Substitutions in a nanobody against a bacterial polymer-forming cytoskeletal protein

The target, a polymer-forming cytoskeletal protein (possibly one domain of it): MFQRRTDPFDLPSGGHEITVVLQKGCHLEGRLQFEGTARIDGSFKGEIFTPDILIIGDEAQVTGQVEADVVIISGHFSGDVYATQRVEIQAPAVVRGTIQTAILQIEEGAVFDGKTKMLGPLPGLPRQTKVN

The starting nanobody, numbered sequentially along the chain like the target: QVQLVESGGGLVQAGGSLRLSCAASGYDVSDLSMGWFRQAPGKEREGVAAMSRTGRLTLYADSVKGRFTISRDKGKNTVYLQMDSLKPEDTATYYCAATAGSVKWSNFDHWGQGTQVTVSS

Modelled complex:
């Protein structure tokens, strides 16, 4: 019997192709900048920047600064996160540091020890219909 | 609310340089992702350079990498596009743009009126 499970690379709908995977056992230091989604399952120290999604898997260890639209953390993170839309801290995550985001979701069983600054809406920005 | 006014366009010889300015009013440029787009006659508007509200994330079109640099001056509430080594194919109307979202070409939804850049042979 085949059962569909949640693939750790499954993403929310809306232009979410995985661009970067740092697999378990990899160790990197530096600045990572990309468009699209990254999944980190190894260790990383430094800066990670994307206009889209960063996923820090449950075995990952990440230290430094992160800027993204959405950050999803199941592993160990220490440092600063800036997410324009939301941060999700999922069990069994251990997160230390500063989170700045519009929405912060923390699952039961996750640990967050730090400070938050919640982003407010930016009123008065006009909208423009996007062209396909 | 947010108003973007471009300046600095003009006529320049190939190989030359121009610096475009975008004065913003209504919001701090540090509260917005800011960008530059261009549109040549008969072509679709394309992204050129963009910068996140923190300034830490920048995007450039492949055709301008190494030649164009986006920057900002928070004190003047102004975003710049430094354009070096200009080519005739850089001829276009250049638009300043902004978004409250993340810095991604498709997110820009507020636009200035544009400034013309013409690069002659």
């Amino acid at each position: 019997m085949f059962q569909r499970r949640t693939d750790p690379f499954d993403l929310p709908s809306g232009g979410h192709e995985i661009t970067v995977v740092l697999q378990k056992g990899c160790h990197l230091e530096g600045r990572l900048q990309f468009e699209g989604t990254a999944r980190i399952d190894g260790s990383f120290k430094g800066e990670i920047f994307t206009p889209d999604i960063l996923i820090i898997g449950d075995e990952a260890q990440v230290t430094g600064q992160v800027e993204a639209d959405v950050v999803i953390i199941s592993g160990h993170f220490s440092g600063d996160v800036y997410a324009t839309q939301r941060v999700e801290i999922q069990a069994p995550a251990v997160v230390r540091g500063t989170i700045q985001t519009a929405i912060l979701q923390i699952e039961e069983g996750a640990v967050f020890d730090g400070k938050t600054k919640m982003l407010g809406p930016l009123p008065g920005l006009p909208r423009q219909t996007k062209v396909n | 609310q947010v108003q973007l006014v471009e300046s600095g366009g003009g006529l320049v010889q190939a190989g030359g340089s121009l610096r475009l300015s975008c004065a913003a009013s209504g919001y701090d440029v540090s509260d917005l992702s800011m960008g530059w787009f261009r549109q040549a006659p008969g072509k679709e508007r394309e992204g050129v350079a963009a910068m996140s509200r923190t300034g830490r994330l920048t995007l450039y079109a492949d055709s301008v990498k190494g030649r164009f640099t986006i920057s900002r001056d928070k004190g003047k509430n102004t975003v710049y596009l430094q354009m070096d080594s200009l080519k005739p194919e850089d001829t276009a109307t250049y638009y300043c743009a902004a978004t409250a979202g993340s810095v991604k070409w498709s997110n820009f939804d507020h636009w200035g009126q544009g400034t013309q850049v013409t690069v002659s042979s």

All structures and binding effects here were computed, and it would take experiments to confirm them.

1. The first variant was T58->I, in the binder's CDR2. The starting design had no reliable placement on the target, so T58 had no known partners. Introducing the isoleucine gave no shift in predicted binding. The placement stayed uncertain, and the starting design remained the current lead.

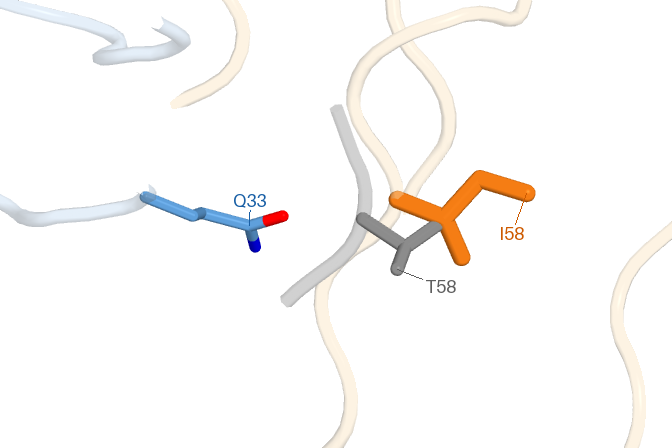
T58->I with target Q33, showing the old side chain in gray, the new one in orange and target residues in blue. Only one of the repeated predictions is pictured each time, with dashes for its possible hydrogen bonds; the discussion ignores those that don't recur across predictions.

2. R56->E reversed the charge of a CDR2 residue that likewise had no assignable contacts. The predicted association seemed to hold. E56 lay against target F49 and made a backbone hydrogen bond to target R31, neither of which requires a particular charge. It was not kept.

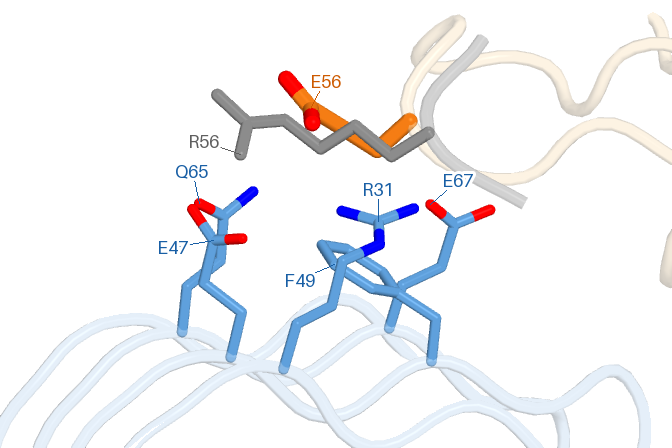
R56->E with target R31, F49, Q65 and E67.

3. S102->V replaced a small polar CDR3 residue whose partners were unknown. The model estimated that this diminished binding. Valine cannot hydrogen bond through its side chain, but with no dependable complex the cause stayed open.

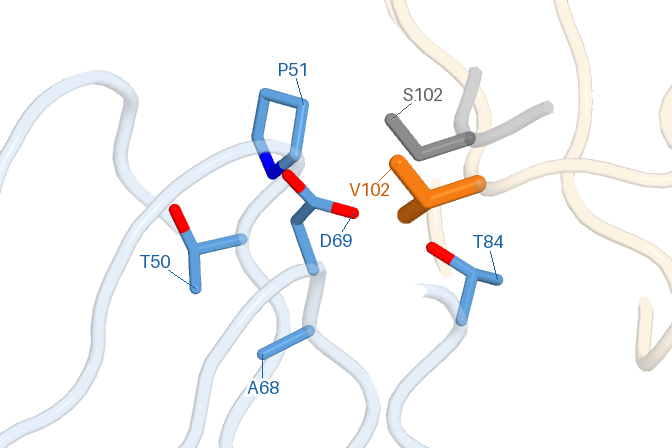
S102->V with target T50, P51 and D69.

4. D109->H removed a negative charge from CDR3, again with no established contacts. Introducing it left predicted binding about level. H109 formed no persistent contact with the target, and the current lead stood.

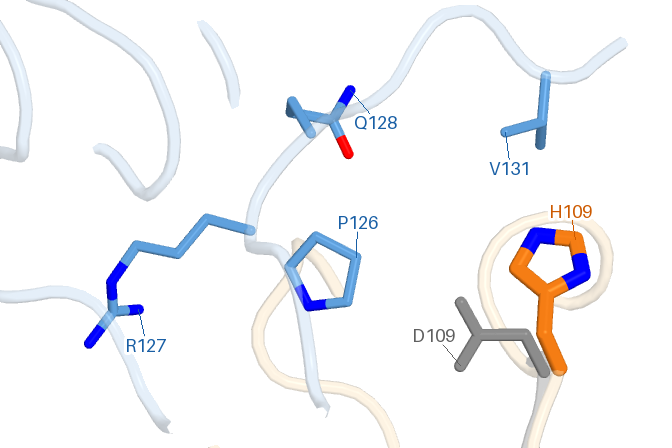
D109->H with target P126, R127 and Q128.

5. T54->H put a ring in place of a CDR2 threonine with no defined partners. The modelled association seemed to deteriorate. Histidine may have been too bulky, though the binder's position was too uncertain to tell.

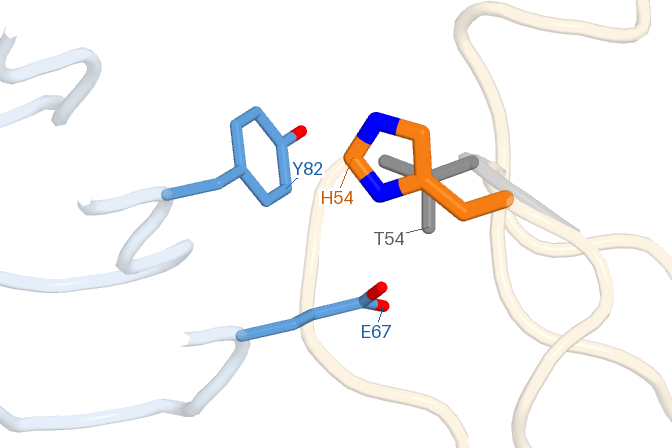
T54->H with target E67 and Y82.

6. R56->L traded the still unplaced CDR2 arginine for a hydrophobic residue. The model estimated little change in binding. No trustworthy arrangement emerged, and the arginine stayed.

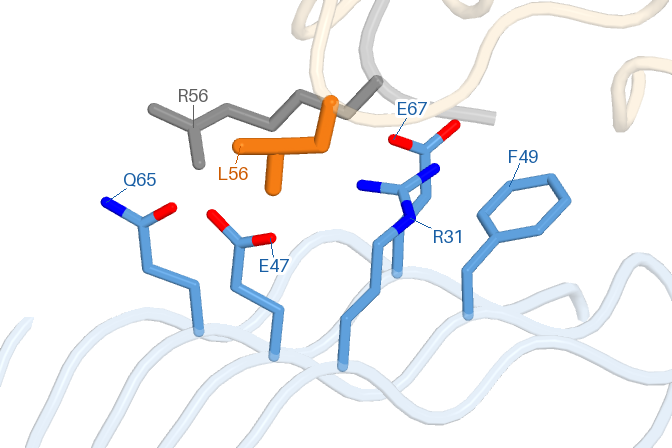
R56->L with target R31, F49, Q65 and E67.

7. V103->I slightly enlarged a CDR3 valine that had no known contacts. Introducing it produced no real shift in predicted binding. I103 only grazed target P51, apparently too little to matter, and was not adopted.

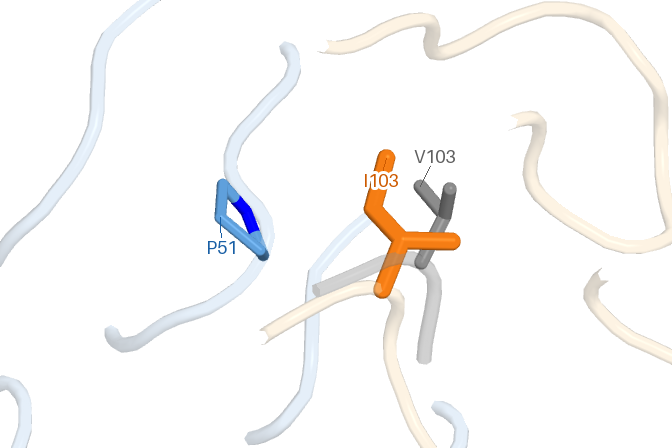
V103->I with target P51.

8. S52->K + S102->L replaced serines in CDR2 and CDR3, neither with established partners. The predicted association seemed to weaken. The complex remained unresolved, so the loss could not be assigned to either substitution.

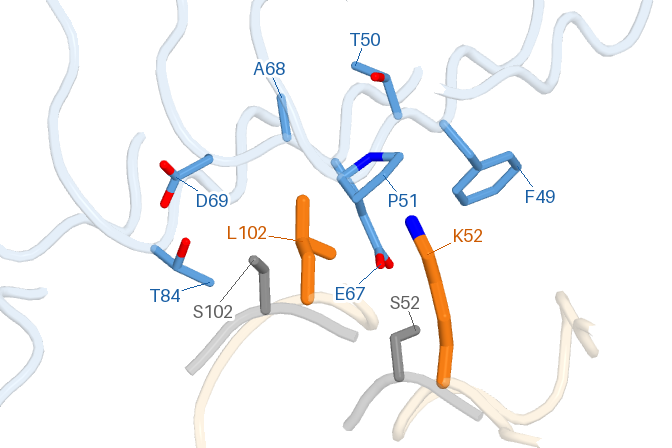
S52->K + S102->L with target F49, P51, E67 and D69.

9. V103->R put a long, charged side chain in place of the same unplaced CDR3 valine. The model estimated that this reduced binding. Since isoleucine had been tolerated, the position may prefer something compact and nonpolar, but there were no reliable contacts to check that against.

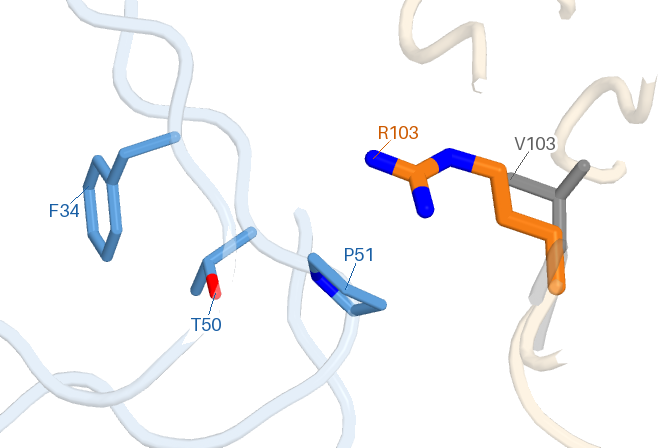
V103->R with target F34, T50 and P51.

10. R53->I replaced another CDR2 arginine without defined contacts. Introducing it brought an improvement in predicted binding, and this variant became the current lead. I53 rested against Y82, on a target strand. A branched hydrocarbon can cover an aromatic ring without burying a charge, which may have helped the binder settle.

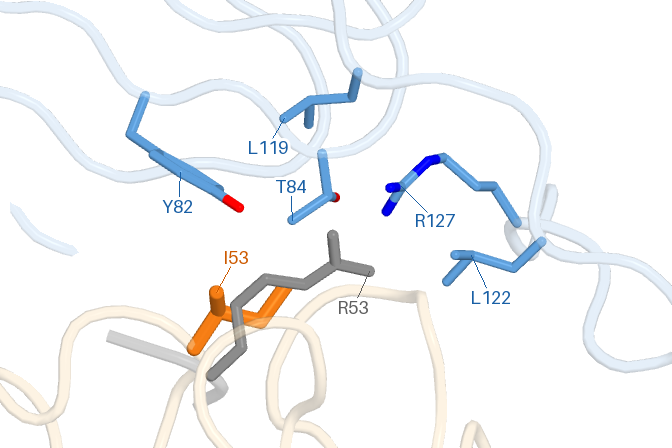
R53->I with target Y82, T84 and L119.

11. L32->K + T58->I changed CDR1 and CDR2. In the current lead, binder L32 brushed target L122 and L125, and binder T58 brushed target Q33. The modelled association seemed to deteriorate, and the binder lost its defined placement. A charge beside those leucines was a plausible cause, as T58->I alone had been neutral, but that comparison came from the starting design.

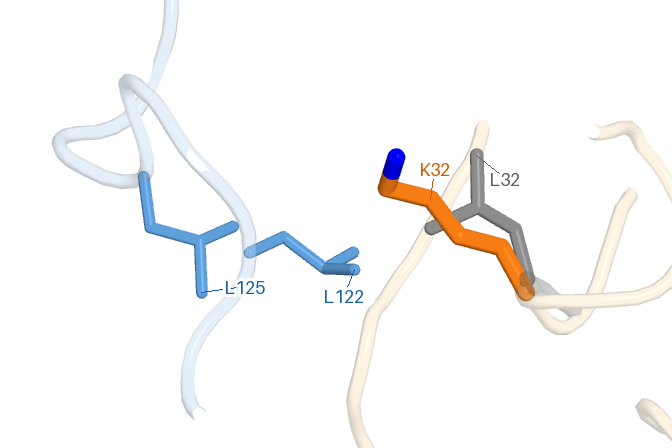
L32->K with target L122 and L125.

12. V103->P + S106->D altered CDR3, where V103 only skimmed target P51 and S106 had no lasting contact. The model estimated that the pair boosted binding greatly, and both were carried into the current lead. P103 packed against target P51, while D106 made no persistent contact. Binder V2 and Y27 gained packing on target L125, and binder L57 on target T50, although I53 drew back from Y82. Proline restricts the backbone and may have held CDR3 in a useful shape, but neither substitution was tested alone.

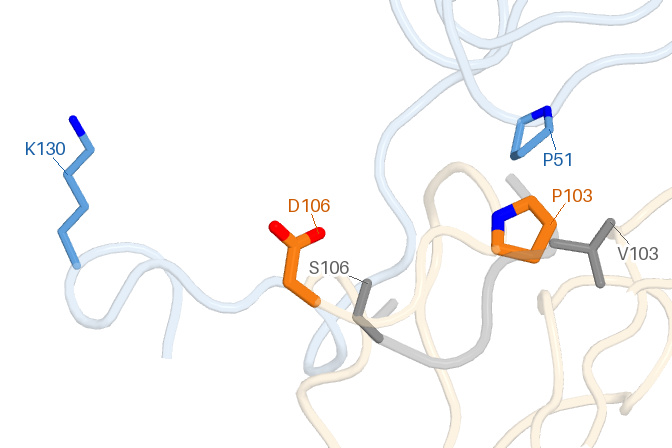
V103->P + S106->D with target P51 and K130.

13. R56->G removed a CDR2 side chain that was now well engaged with the target strands. R56 lay against F49, hydrogen bonded to Q65, formed a salt bridge with E67 and made a backbone hydrogen bond to R31. Introducing glycine gave a decline in predicted binding. Of those contacts, only the backbone bond survived. Binder I53 regained target Y82, but binder L59 and P103 lost their packing on target P51, and binder K104 on target D69. The arginine probably anchored this arrangement. Glutamate and leucine may have been neutral earlier because the starting design had no settled interface to lose.

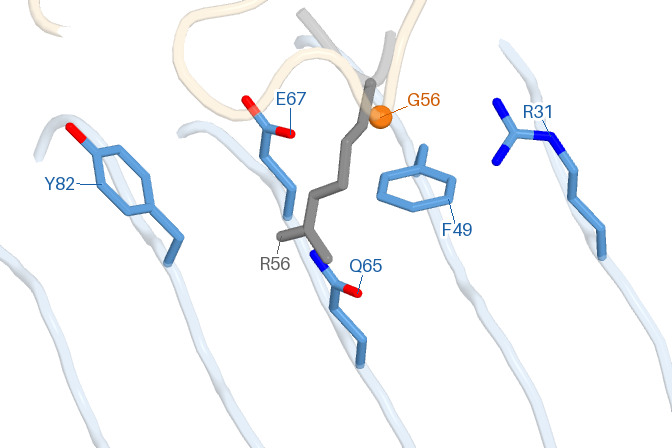
R56->G with target R31, F49, Q65 and E67.

14. I53->F + P103->V enlarged a CDR2 residue lightly touching target Y82 and T84, and reverted the CDR3 proline that packed on target P51. The predicted association seemed to worsen. F53 reached target T84 and L119, but V103 only grazed P51. Binder Y27 lost its packing on target L125, and binder L57 on target T50 and P51. This partly undid the contacts gained in variant 12, which fits a role for the proline, though the phenylalanine may have contributed to the loss.

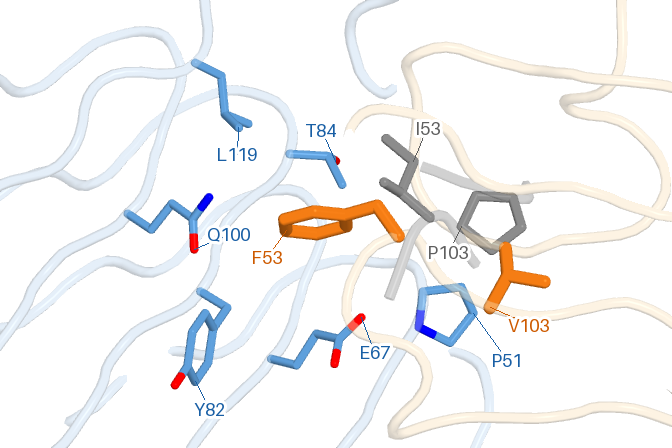
I53->F + P103->V with target P51, Y82, T84 and L119.

15. L57->F enlarged the CDR2 leucine that sat against target Q33, F49, T50 and P51. The model estimated that binding hardly changed, so leucine was retained. F57 kept Q33 and F49, left T50 and P51, and reached R31, E47, I48 and E67. Binder S52 gained packing on target F49, while binder I53 gained target Y82 and a backbone hydrogen bond to E67. Meanwhile, binder R56 lost its packing on F49, and binder L59 on target E35 and P51. The ring seemed to shift CDR2, trading some contacts for others.

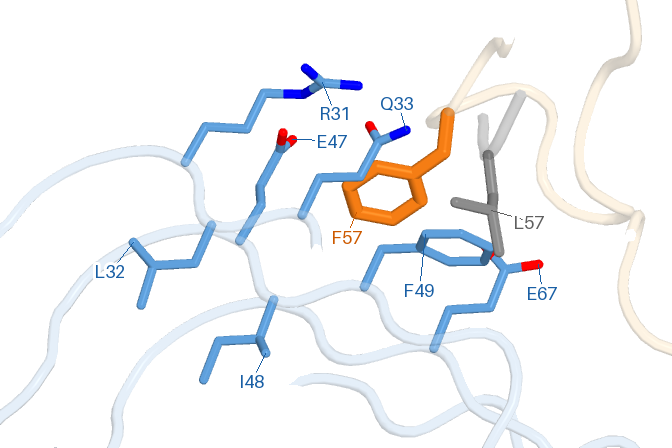
L57->F with target R31, Q33, E47, I48, F49 and E67.

16. L32->F + L57->E replaced the CDR1 leucine packed on target L125 and the CDR2 leucine lying on target Q33, F49, T50 and P51. Introducing both gave a steep decline in predicted binding, and no reliable complex remained. A carboxylate would be costly to bury on that largely nonpolar patch, and phenylalanine may have crowded position 32. Their separate effects were unknown.

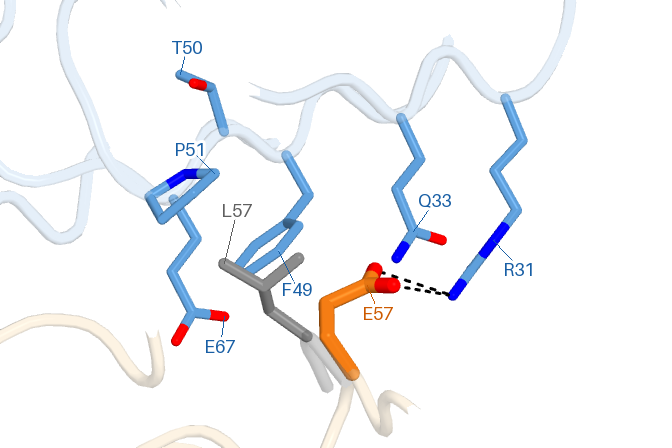
L57->E with target Q33, F49, T50 and P51.

17. D109->Y replaced the CDR3 aspartate that only just reached L125 and P126 in a target loop. The modelled association seemed to improve, making this the current lead. Y109 packed on target L125, P126 and T129 and hydrogen bonded to the backbone of P126. Binder N107 also gained a hydrogen bond to the backbone of target T129. Tyrosine probably suited this loop by offering both a broad nonpolar face and a hydrogen bond donor. The smaller histidine had not helped, though it was tested before the interface settled.

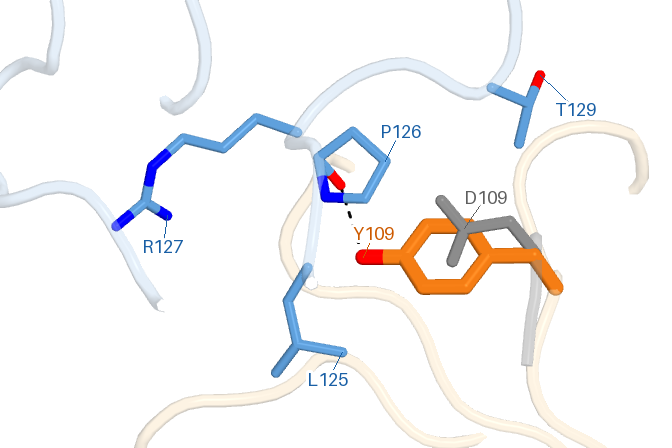
D109->Y with target L125, P126, R127 and T129.

18. L57->F was tried again, now alongside Y109, with the leucine still against target Q33, F49, T50 and P51. The model estimated that it diminished binding, so it was dropped. F57 again left T50 and P51 for R31, I48 and E67. Binder S52 gained target F49, and binder I53 and T54 made backbone hydrogen bonds to E67. As before, binder R56 lost its packing on F49, and binder L59 on E35 and P51. The contacts did not explain why such a similar trade was neutral once and unfavorable here.

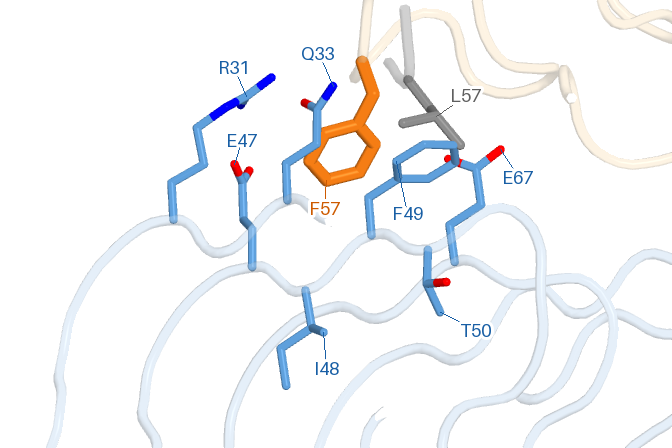
L57->F with target R31, Q33, I48, F49 and E67.

The best design overall was variant 17, carrying R53->I + V103->P + S106->D + D109->Y. Its predicted binding was far better than that of the start, with moderate confidence in the modelled interface.

Its sequence: QVQLVESGGGLVQAGGSLRLSCAASGYDVSDLSMGWFRQAPGKEREGVAAMSITGRLTLYADSVKGRFTISRDKGKNTVYLQMDSLKPEDTATYYCAATAGSPKWDNFYHWGQGTQVTVSS

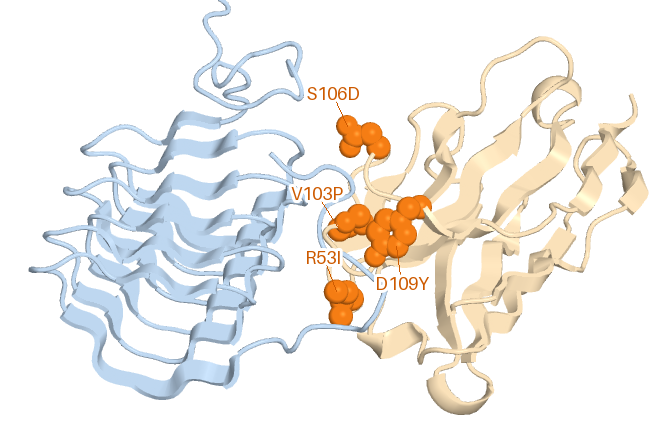
The final complex, with the target in pale blue, the binder in pale orange and side chains that differ from the start as orange spheres.

On the target's strands, the predictions favor a CDR2 that combines polar contacts with modest hydrophobic ones. Binder S52 and T54 hydrogen bonded to target E67, and R56 paired with it while also reaching Q65 and F49. Leucine suited position 57, over target Q33, F49, T50 and P51, with binder L59 covering E35 and P51. Isoleucine was favored over arginine at 53, although its packing on target Y82 did not persist.

Around target P51, D52 and D69, the predictions favor small or compact residues and a positive charge. Binder S102 hydrogen bonded to the P51 backbone, P103 packed on its ring, and K104 formed a salt bridge with D69. D106 arrived with the proline and ended up making a backbone hydrogen bond to target T129, so the value of its charge is unknown.

Along the target loop from L122 to T129, they favor nonpolar and aromatic packing with hydrogen bonds to the backbone. Binder V2, Y27, A100, Y109 and H110 gathered around target L125, with the tyrosine at 109 the clearest single gain there.

The predictions argue against removing the side chain at binder position 56, placing histidine at 54, valine at 102 or arginine at 103, and enlarging 57 to phenylalanine. Lysine at 52, glutamate at 57 and replacements for L32 also look unpromising, though each was tested only as part of a pair.